Computed effects of paired sequence changes in a 64-residue minibinder against ribosome maturation factor RimM

The target is the ribosome maturation factor RimM from Actinomycetota, a protein that assists assembly of the small ribosomal subunit; the sequence used may be a single domain of it.

Target sequence: MSAFLHAGRVGKAHGLDGSFVVTRPRAALLTGGARVTVGGVEREIARRAGTQEHVILRLAGVGARAELAPLRGADLLVSRAAAPPLGADEFWAEDLQGLRVFDGERDLGRVRRLVELPSCEVLELESELLVPLVRDAVRRVDVAGGVVEVDAAFLGV

The site combines three kinds of surface. Exposed strand edges run through E90 to W92 and L114 to V115. A greasy patch is formed by V122, L129, L130 and P132 together with F154 and L155 of a helix. Between them lie the loops S119 to E121 and L133 to D136, which are polar and partly charged.

Starting binder: MKAKIRGSRNLLVALRQAAEDYAKANEDKKPSRDFAKRLFKQFKNKLSDSERDLFREFGRELFQ

Structure prediction before any mutation:
């Protein structure tokens, strides 16, 4: 388990004060006052603006567009210890990768990756089986135990 | 990225949106065209007749 979560990347400059649009943002990790690591340097988020889908940040110590330029495209990393707690039935995508998928004792394989759709997420297994994260498909997820319990009949297998 | 177990109706919404995006030739949309075809193939029996009418391009390959 990595010590960091990926929270997006530094995108386009927004104005002249060092603000930027975040590429592929995880808005829940990018609140004002939170700390992010970018280019190997930890910085506080001095300002958060925009919507959940269109996040604009300014970082402490990056107050002009010229100072932002070398950071373009860098990952924004948030410590797991500093991340807000997950709600019920919520998971970090990084924690779902590699989990073993079962229906009872039937082993359906391991999660290869998470695919984001507009209205739900889908686990893609190494077997190419698709498991939507919806209640009829997924009975439970046990990250600590390394297991996802599913309804194979719903999945068509 | 954060994921959540959602109501099962959200799968039907996702299938409809993917079909609409595909019909509009929005090939830079995610999921990829191949992923969308796999999704439809696996879950086509969860679609109503009216939902199937919305998926005409995918229907050529799914309902042969």
């Amino acid at each position: 388990m990595s010590a960091f979560l990926h929270a997006g990347r530094v995108g386009k400059a927004h104005g002249l004060d060092g603000s930027f649009v975040v590429t592929r943002p995880r808005a829940a990790l990018l609140t004002g006052g939170a700390r992010v690591t970018v280019g190997g340097v930890e910085r506080e988020i001095a300002r958060r603006a925009g919507t959940q889908e269109h996040v604009i940040l300014r970082l402490a110590g990056v107050g002009a567009r010229a100072e932002l330029a070398p950071l373009r495209g860098a990952d924004l990393l948030v410590s797991r210890a500093a991340a807000p707690p997950l709600g019920a039935d919520e998971f970090w995508a990084e924690d779902l990768q590699g989990l073993r998928v079962f229906d009872g004792e039937r082993d359906l394989g391991r999660v290869r990756r998470l695919v984001e759709l507009p209205s739900c997420e889908v686990l893609e297994l190494e077997s190419e089986l698709l498991v939507p994260l919806v209640r009829d498909a997924v009975r439970r997820v046990d990250v600590a135990g390394g297991v996802v319990e599913v309804d194979a009949a719903f999945l068509g297998v | 990225m954060k994921a959540k177990i959602r109501g099962s109706r959200n799968l039907l919404v996702a299938l409809r949106q993917a079909a609409e995006d595909y019909a509009k030739a929005n090939e830079d949309k995610k999921p990829s065209r191949d992923f969308a075809k796999r999704l439809f193939k696996q879950f086509k029996n969860k679609l109503s007749d009216s939902e199937r009418d919305l998926f005409r391009e995918f229907g050529r390959e799914l309902f042969q």

In the starting model, binder residues 2 to 4 form a short strand beside target E90 to W92, a loop follows over the target's 133 to 136 segment, and helices 1 and 2 cover the greasy patch. Helix 3 makes no listed contact. All structures and outcomes described here were computed, and none of the effects on binding has been tested by experiment. Changes are written as old residue, position, new residue, and always refer to the binder.

1. Step 1 applied I5L and A18L to the starting design. The pair was favored by the calculation and became the running best. I5, in the loop after the strand, paired through its backbone with target D89 and packed on F91, V134, R135 and V138. L5 kept the pairing and most of that packing, exchanging F91 for L133. On helix 1, A18 had touched nothing, whereas L18 packed on target P118. The added greasy contact at position 18 may have helped, but the two changes were not separated.

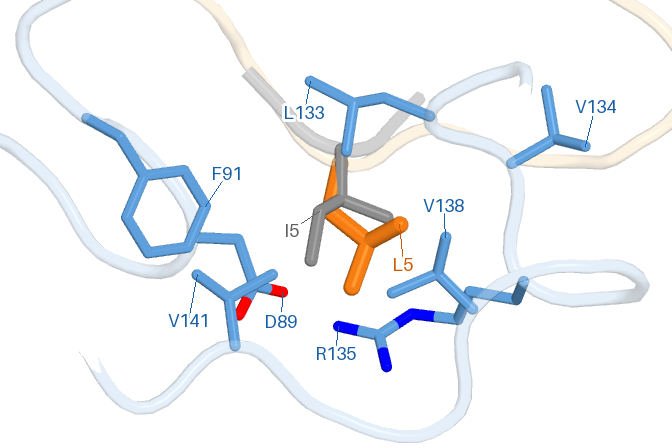
Close-up of I5L with target residues D89, F91, L133, V134, R135, V138 and V141; the old side chain is gray, the new one orange and the target blue. In every panel, a dashed line is a polar contact in that particular model; only those that persist from model to model count as bonds in the text.

2. Step 2 tested F35V and R38I, both on helix 2. Computed binding went down, and the running best stayed. F35 had packed on target V115, V122 and L130, while the smaller V35 made only loose contacts in that area. R38 had paired its charge with E124 and hydrogen-bonded through its side chain to the backbone of E128; I38 kept only the packing on L130. Lost aromatic bulk and lost charge pairing are both plausible causes.

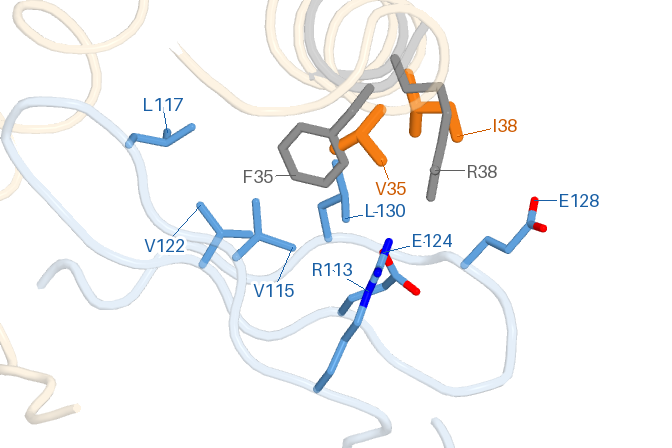
Close-up of F35V and R38I with target residues R113, V115, L117, V122, E124, E128 and L130.

3. Step 3 combined L5P and L18H. The variant scored far below the running best and was set aside. P5 lost the backbone pairing with target D89, although its backbone still reached R135, and neighboring K4 lost its backbone hydrogen bond to E121. H18 made no steady contact in place of the leucine's packing on P118. Proline lacks the backbone N-H of other residues, which probably suits this paired segment poorly.

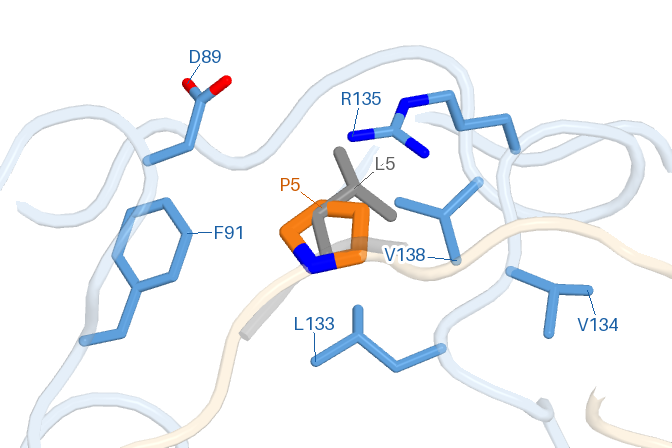
Close-up of L5P with target residues D89, F91, L133, V134, R135 and V138.

4. Step 4 introduced M1S at the start of the chain and G7P in the loop. The calculation favored the pair, which became the running best. S1 kept the backbone pairing with target A93 but gave up the methionine's packing on L114 and E116. P7 lay loosely against V134 and R135, where G7 had only brushed V134. These contacts do not account for the gain; a stiffer loop from proline is one possible contribution.

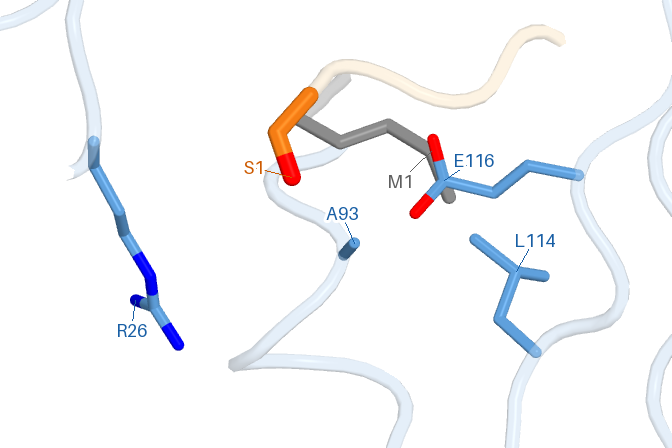
Close-up of M1S with target residues R26, A93, L114 and E116.

5. Step 5 changed K2Q in the strand and P7Q in the loop. The pair was predicted to be strongly destabilizing, so the running best was unchanged. K2 had packed on target L86 and W92 and formed a salt bridge with E90. Q2 kept the packing but, being uncharged, lost the salt bridge. Q7 retained only a loose contact with R135. The missing charge is a likely factor, though the loss of P7 may also have counted.

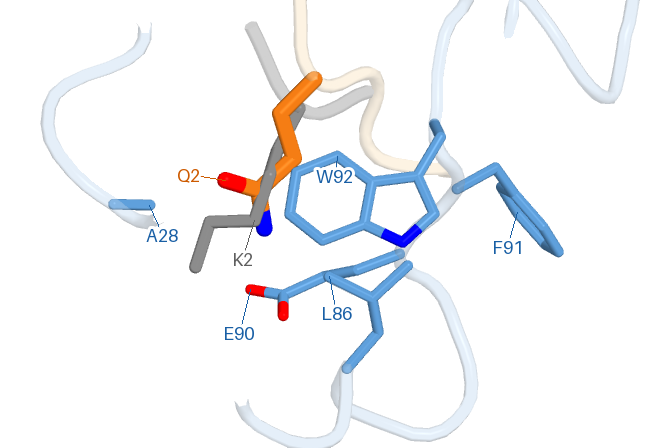
Close-up of K2Q with target residues A28, L86, E90, F91 and W92.

6. Step 6 put polar residues at two leucines, L18S on helix 1 and L39Q on helix 2. Computed binding fell sharply, and the running best was kept. In that design, L18 packed on target C120, V122 and P132, and L39 on L130. The model could not place either replacement reliably, so their new contacts cannot be described. Polar side chains facing a greasy patch would be expected to cost binding.

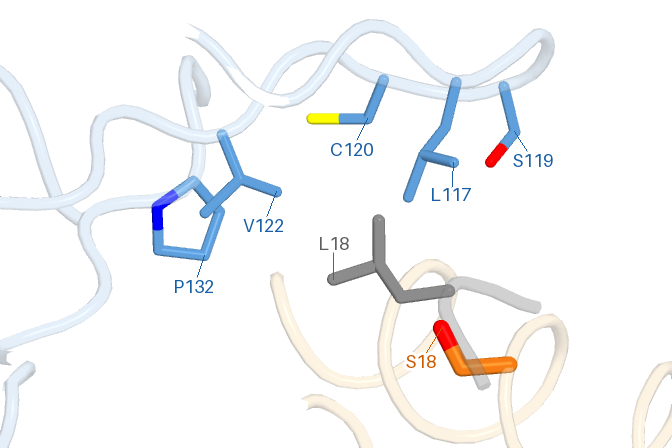
Close-up of L18S, laid onto the earlier design's pose, with target residues L117, S119, C120, V122 and P132.

7. Step 7 paired R9E in the loop with R38I on helix 2. The variant scored below the running best and was not adopted. R9 had sat loosely near target D136, and E9, which carries the same charge as D136, made no steady contact. I38 again packed on L130 without the links to E124 and E128. S8 gained contacts with V134 to D136, while R6 and Q17 lost theirs with S119. Unfavorable charge at position 9 and lost pairing at position 38 may both have contributed.

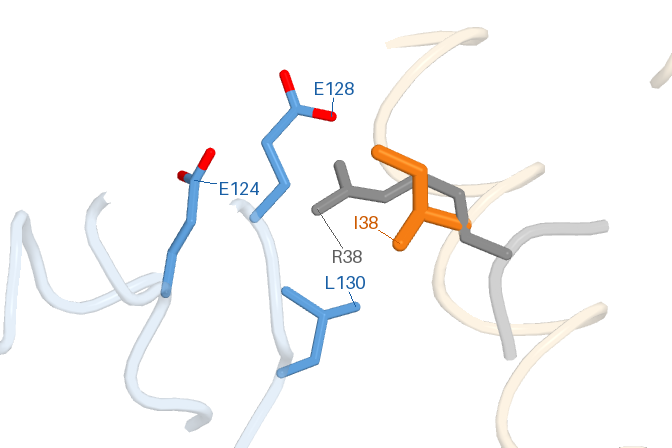
Close-up of R38I with target residues E124, E128 and L130.

8. Step 8 tried R38M on helix 2 and F55Y on helix 3. The pair was predicted to be tolerated, scoring level with the running best, which was retained. M38 lost the salt bridge with target E124 and the hydrogen bond to the backbone of E128, yet still packed on L130. Position 55 touched nothing before or after. Methionine's long, greasy side chain may offset the lost polar links, and R38 had also lain close to the like-charged R112.

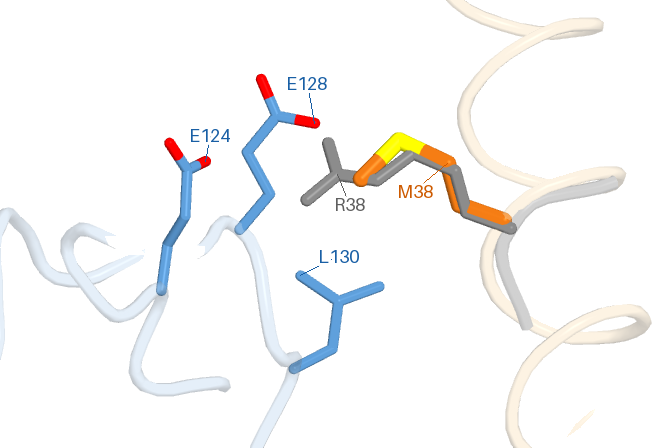
Close-up of R38M with target residues E124, E128 and L130.

9. Step 9 joined R38N and K46V, both on helix 2. The calculation strongly disfavored them, and the running best stood. N38 lost every steady contact, including the packing on target L130. K46 had packed on F154, while V46 only grazed A153, F154 and G156. Both new side chains are shorter, so lost reach is a reasonable explanation, without showing which position mattered more.

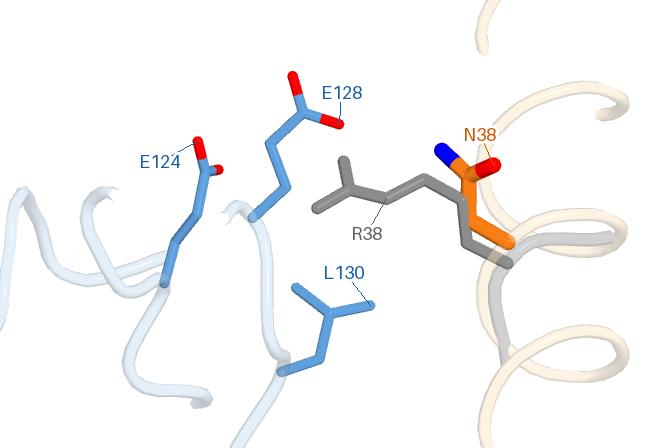
Close-up of R38N with target residues E124, E128 and L130.

10. Step 10 made R6E in the loop and F43L on helix 2. The pair was predicted to be severely damaging and was rejected. R6 had formed a salt bridge with target E121 and a side-chain hydrogen bond to the backbone of S119. E6 kept the backbone pairing with L133 and R135 but placed a negative charge near E121. L43 packed only on L155, having lost P132 and F154. Charge repulsion probably contributed, as may the lost aromatic ring.

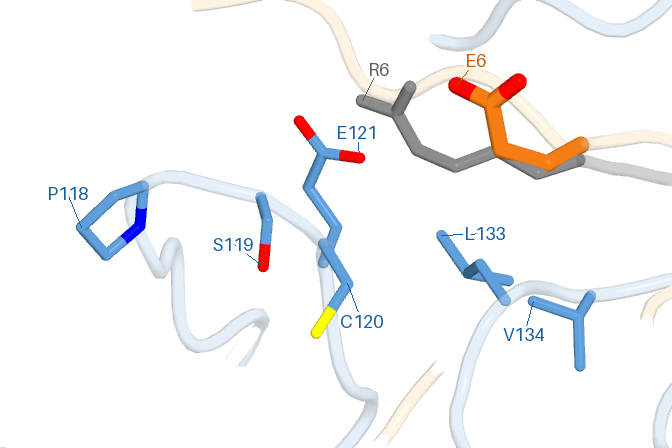
Close-up of R6E with target residues P118, S119, C120, E121, L133 and V134.

11. Step 11 changed R9I in the loop and A14L on helix 1. The pair was predicted to be advantageous and became the running best. A14 had made no steady contact, whereas L14 packed on target C120, P132 and V134. I9 stayed loosely near D136, much as R9 had, and S8 gained packing on that residue. Greasy contact from L14 is the likeliest source of the gain, though R9I was not tested alone.

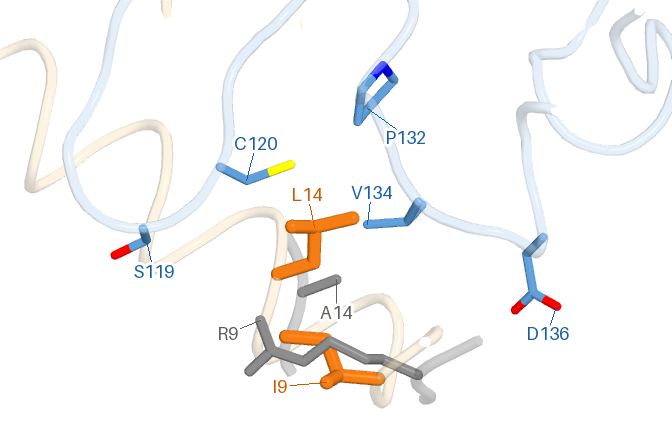
Close-up of A14L and R9I with target residues S119, C120, P132, V134 and D136.

12. Step 12 combined R6K with Q17I on helix 1. The score was essentially unchanged, and the running best was retained. K6 kept the salt bridge with target E121, the packing on S119 and C120, and the backbone pairing, losing only the side-chain hydrogen bond to the backbone of S119. I17 touched S119 more loosely than Q17 had. The preserved positive charge at position 6 probably explains much of the tolerance.

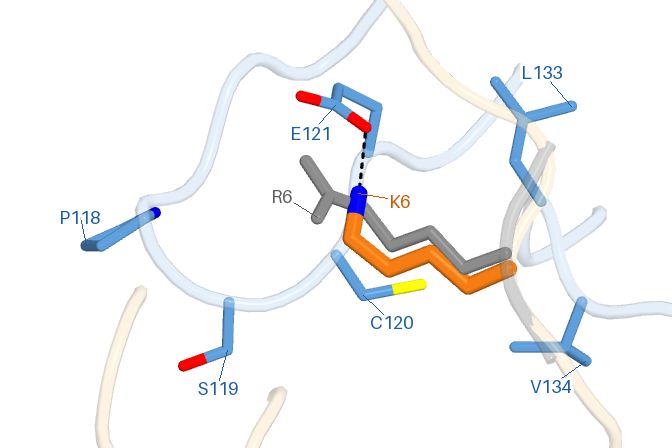
Close-up of R6K with target residues P118, S119, C120, E121, L133 and V134.

13. Step 13 made two conservative changes, R33K on helix 2 and E61D on helix 3. Computed binding neither rose nor fell appreciably, so the running best stayed. Neither position had a steady target contact before or after, and each kept its charge. A neutral result is what such distant, like-for-like changes would suggest.

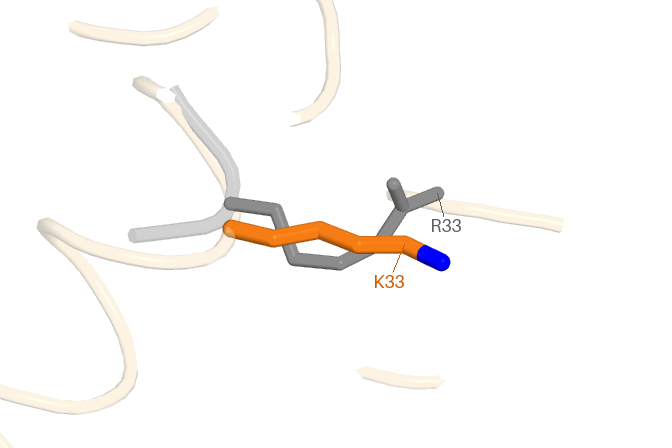
Close-up of R33K, with no target residue close enough to be drawn.

14. Step 14 placed charges on helix 1 with L11E and L14R. The variant scored far below the running best and was discarded. L11 had packed on target F154, which E11 only grazed. L14 had packed on C120, P132 and V134, and R14 kept V134 alone. Charged side chains are poorly matched to these greasy neighbors, a likely reason for the drop.

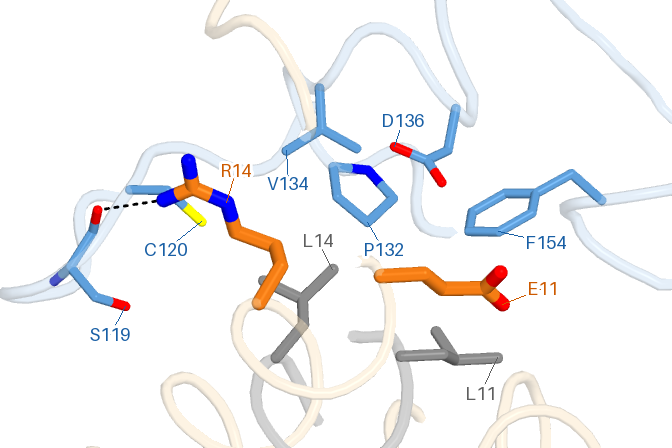
Close-up of L14R and L11E with target residues S119, C120, P132, V134, D136 and F154.

15. Step 15 tested D21Y on helix 1 with R38K on helix 2. The pair was disfavored by the calculation, leaving the running best in place. D21 had packed on target L117 and P118 and hydrogen-bonded to S119, including its backbone. Y21 turned to R113, V115 and L117 instead. K38 formed a salt bridge with E128 but lost the link to E124 and the packing on L130. The new contacts evidently did not repay the lost ones.

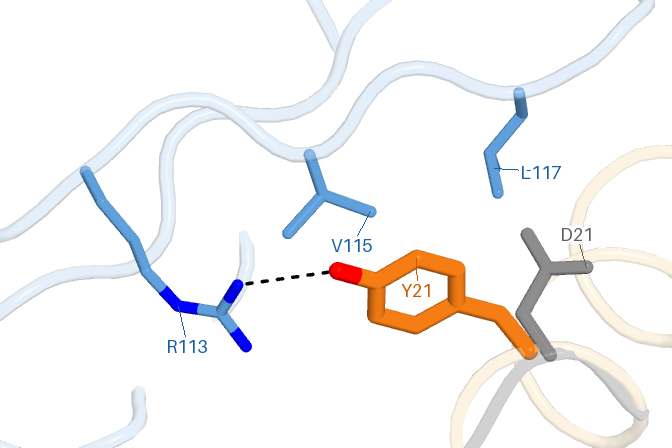
Close-up of D21Y, with the old binder laid onto the new pose, and target residues R113, V115 and L117.

16. Step 16 applied S8N in the loop and D21F on helix 1. Computed binding went down, and the running best was unchanged. N8 kept the hydrogen bonds to target D136 and added one to the backbone of R135. F21 packed on V115 and L117 but, having no polar group, lost the hydrogen bonds to S119. That loss is the more probable cause, since position 8 kept its contacts.

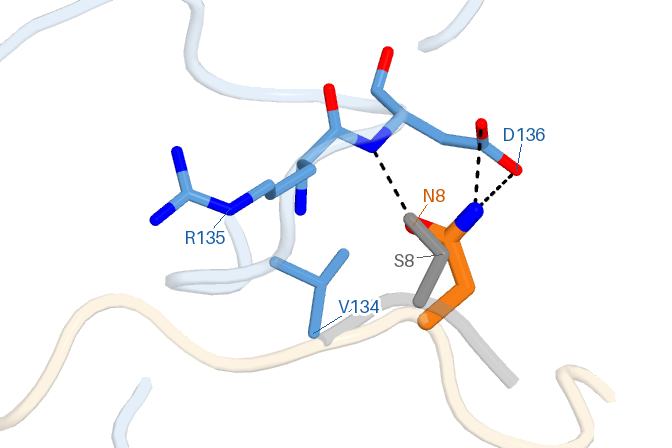
Close-up of S8N with target residues V134, R135 and D136.

17. Step 17 changed F35Y and Q42D on helix 2. The pair was predicted to destabilize the complex strongly and was not adopted. Y35 gained hydrogen bonds to target R113 and E124 and still packed on L130. Q42 had packed on L129 and L130 and hydrogen-bonded through its side chain to the backbones of L130 and L155; D42 lost all of this. The shorter, charged side chain at position 42 is a plausible culprit, although F35Y was not isolated.

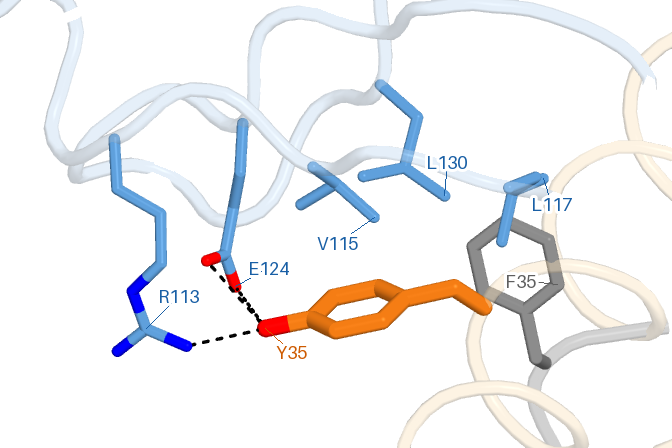
Close-up of F35Y with target residues R113, V115, L117, E124 and L130.

18. Step 18 paired A3L in the strand with Q42S on helix 2. The variant scored below the running best and was declined. L3 kept the backbone pairing with target F91 and packed on more residues, among them A93, L96 and L133, but K4 lost its backbone hydrogen bond to E121. S42, too short to replace Q42, only skimmed L155 and G156. Wider packing at position 3 did not rescue the pair.

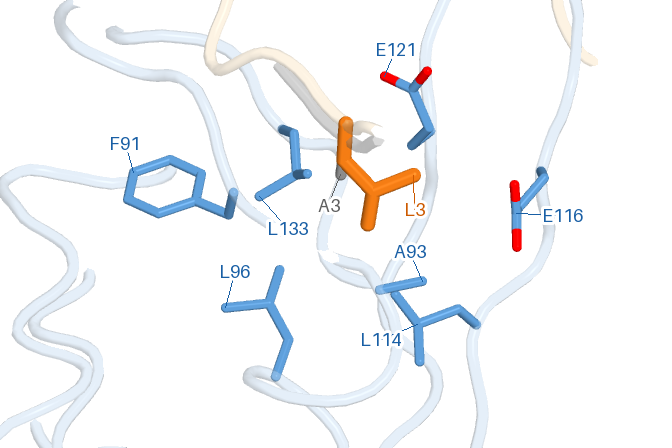
Close-up of A3L with target residues F91, A93, L96, L114, E116, E121 and L133.

The best design overall was the one from step 11, carrying M1S, I5L, G7P, R9I, A14L and A18L. It scored far above the starting design, and its modeled interface was confident.

Final binder: SKAKLRPSINLLVLLRQLAEDYAKANEDKKPSRDFAKRLFKQFKNKLSDSERDLFREFGRELFQ

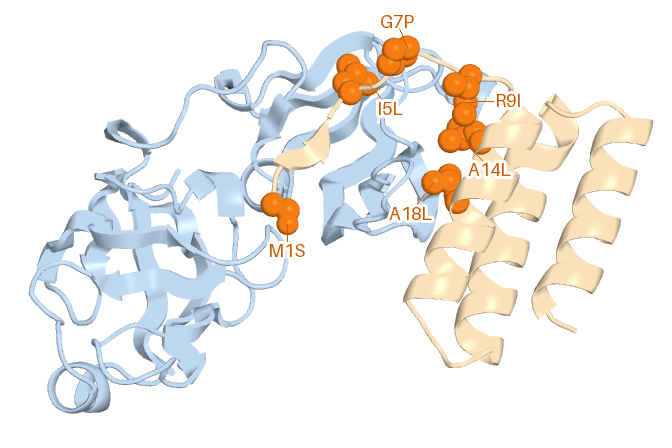
The whole final complex, with the target pale blue, the binder pale orange, and the side chains that differ from the start shown as orange spheres.

What the predictions favor against this target is a strand and loop that pair by backbone, beside two helices that bury greasy side chains. Along the strand, they favor a small residue at position 3 and a positive charge at position 2, facing target E90. Position 5 suits leucine and not proline. Position 6 needs a positive charge near E121: lysine was tolerated, while glutamate appeared in a strongly disfavored pair.

On helix 1, leucines at 11, 14 and 18 suit the surface around C120, P132 and F154, and polar or charged replacements there came with large losses. D21 is best kept for its hydrogen bonds to S119, since both aromatic replacements came with lower scores. On helix 2, the predictions favor phenylalanine at 35 and 43, leucine at 39, and glutamine at 42, whose length reaches the backbones of L130 and L155. Position 38 wants a long side chain over L130. Arginine served well and methionine matched it, but isoleucine, lysine and asparagine all appeared in weaker variants.

To be avoided are negative charge near E121 or D136, polar groups against the greasy patch, and shortened side chains on helix 2. Because changes were made in pairs, most of these single-position lessons remain provisional.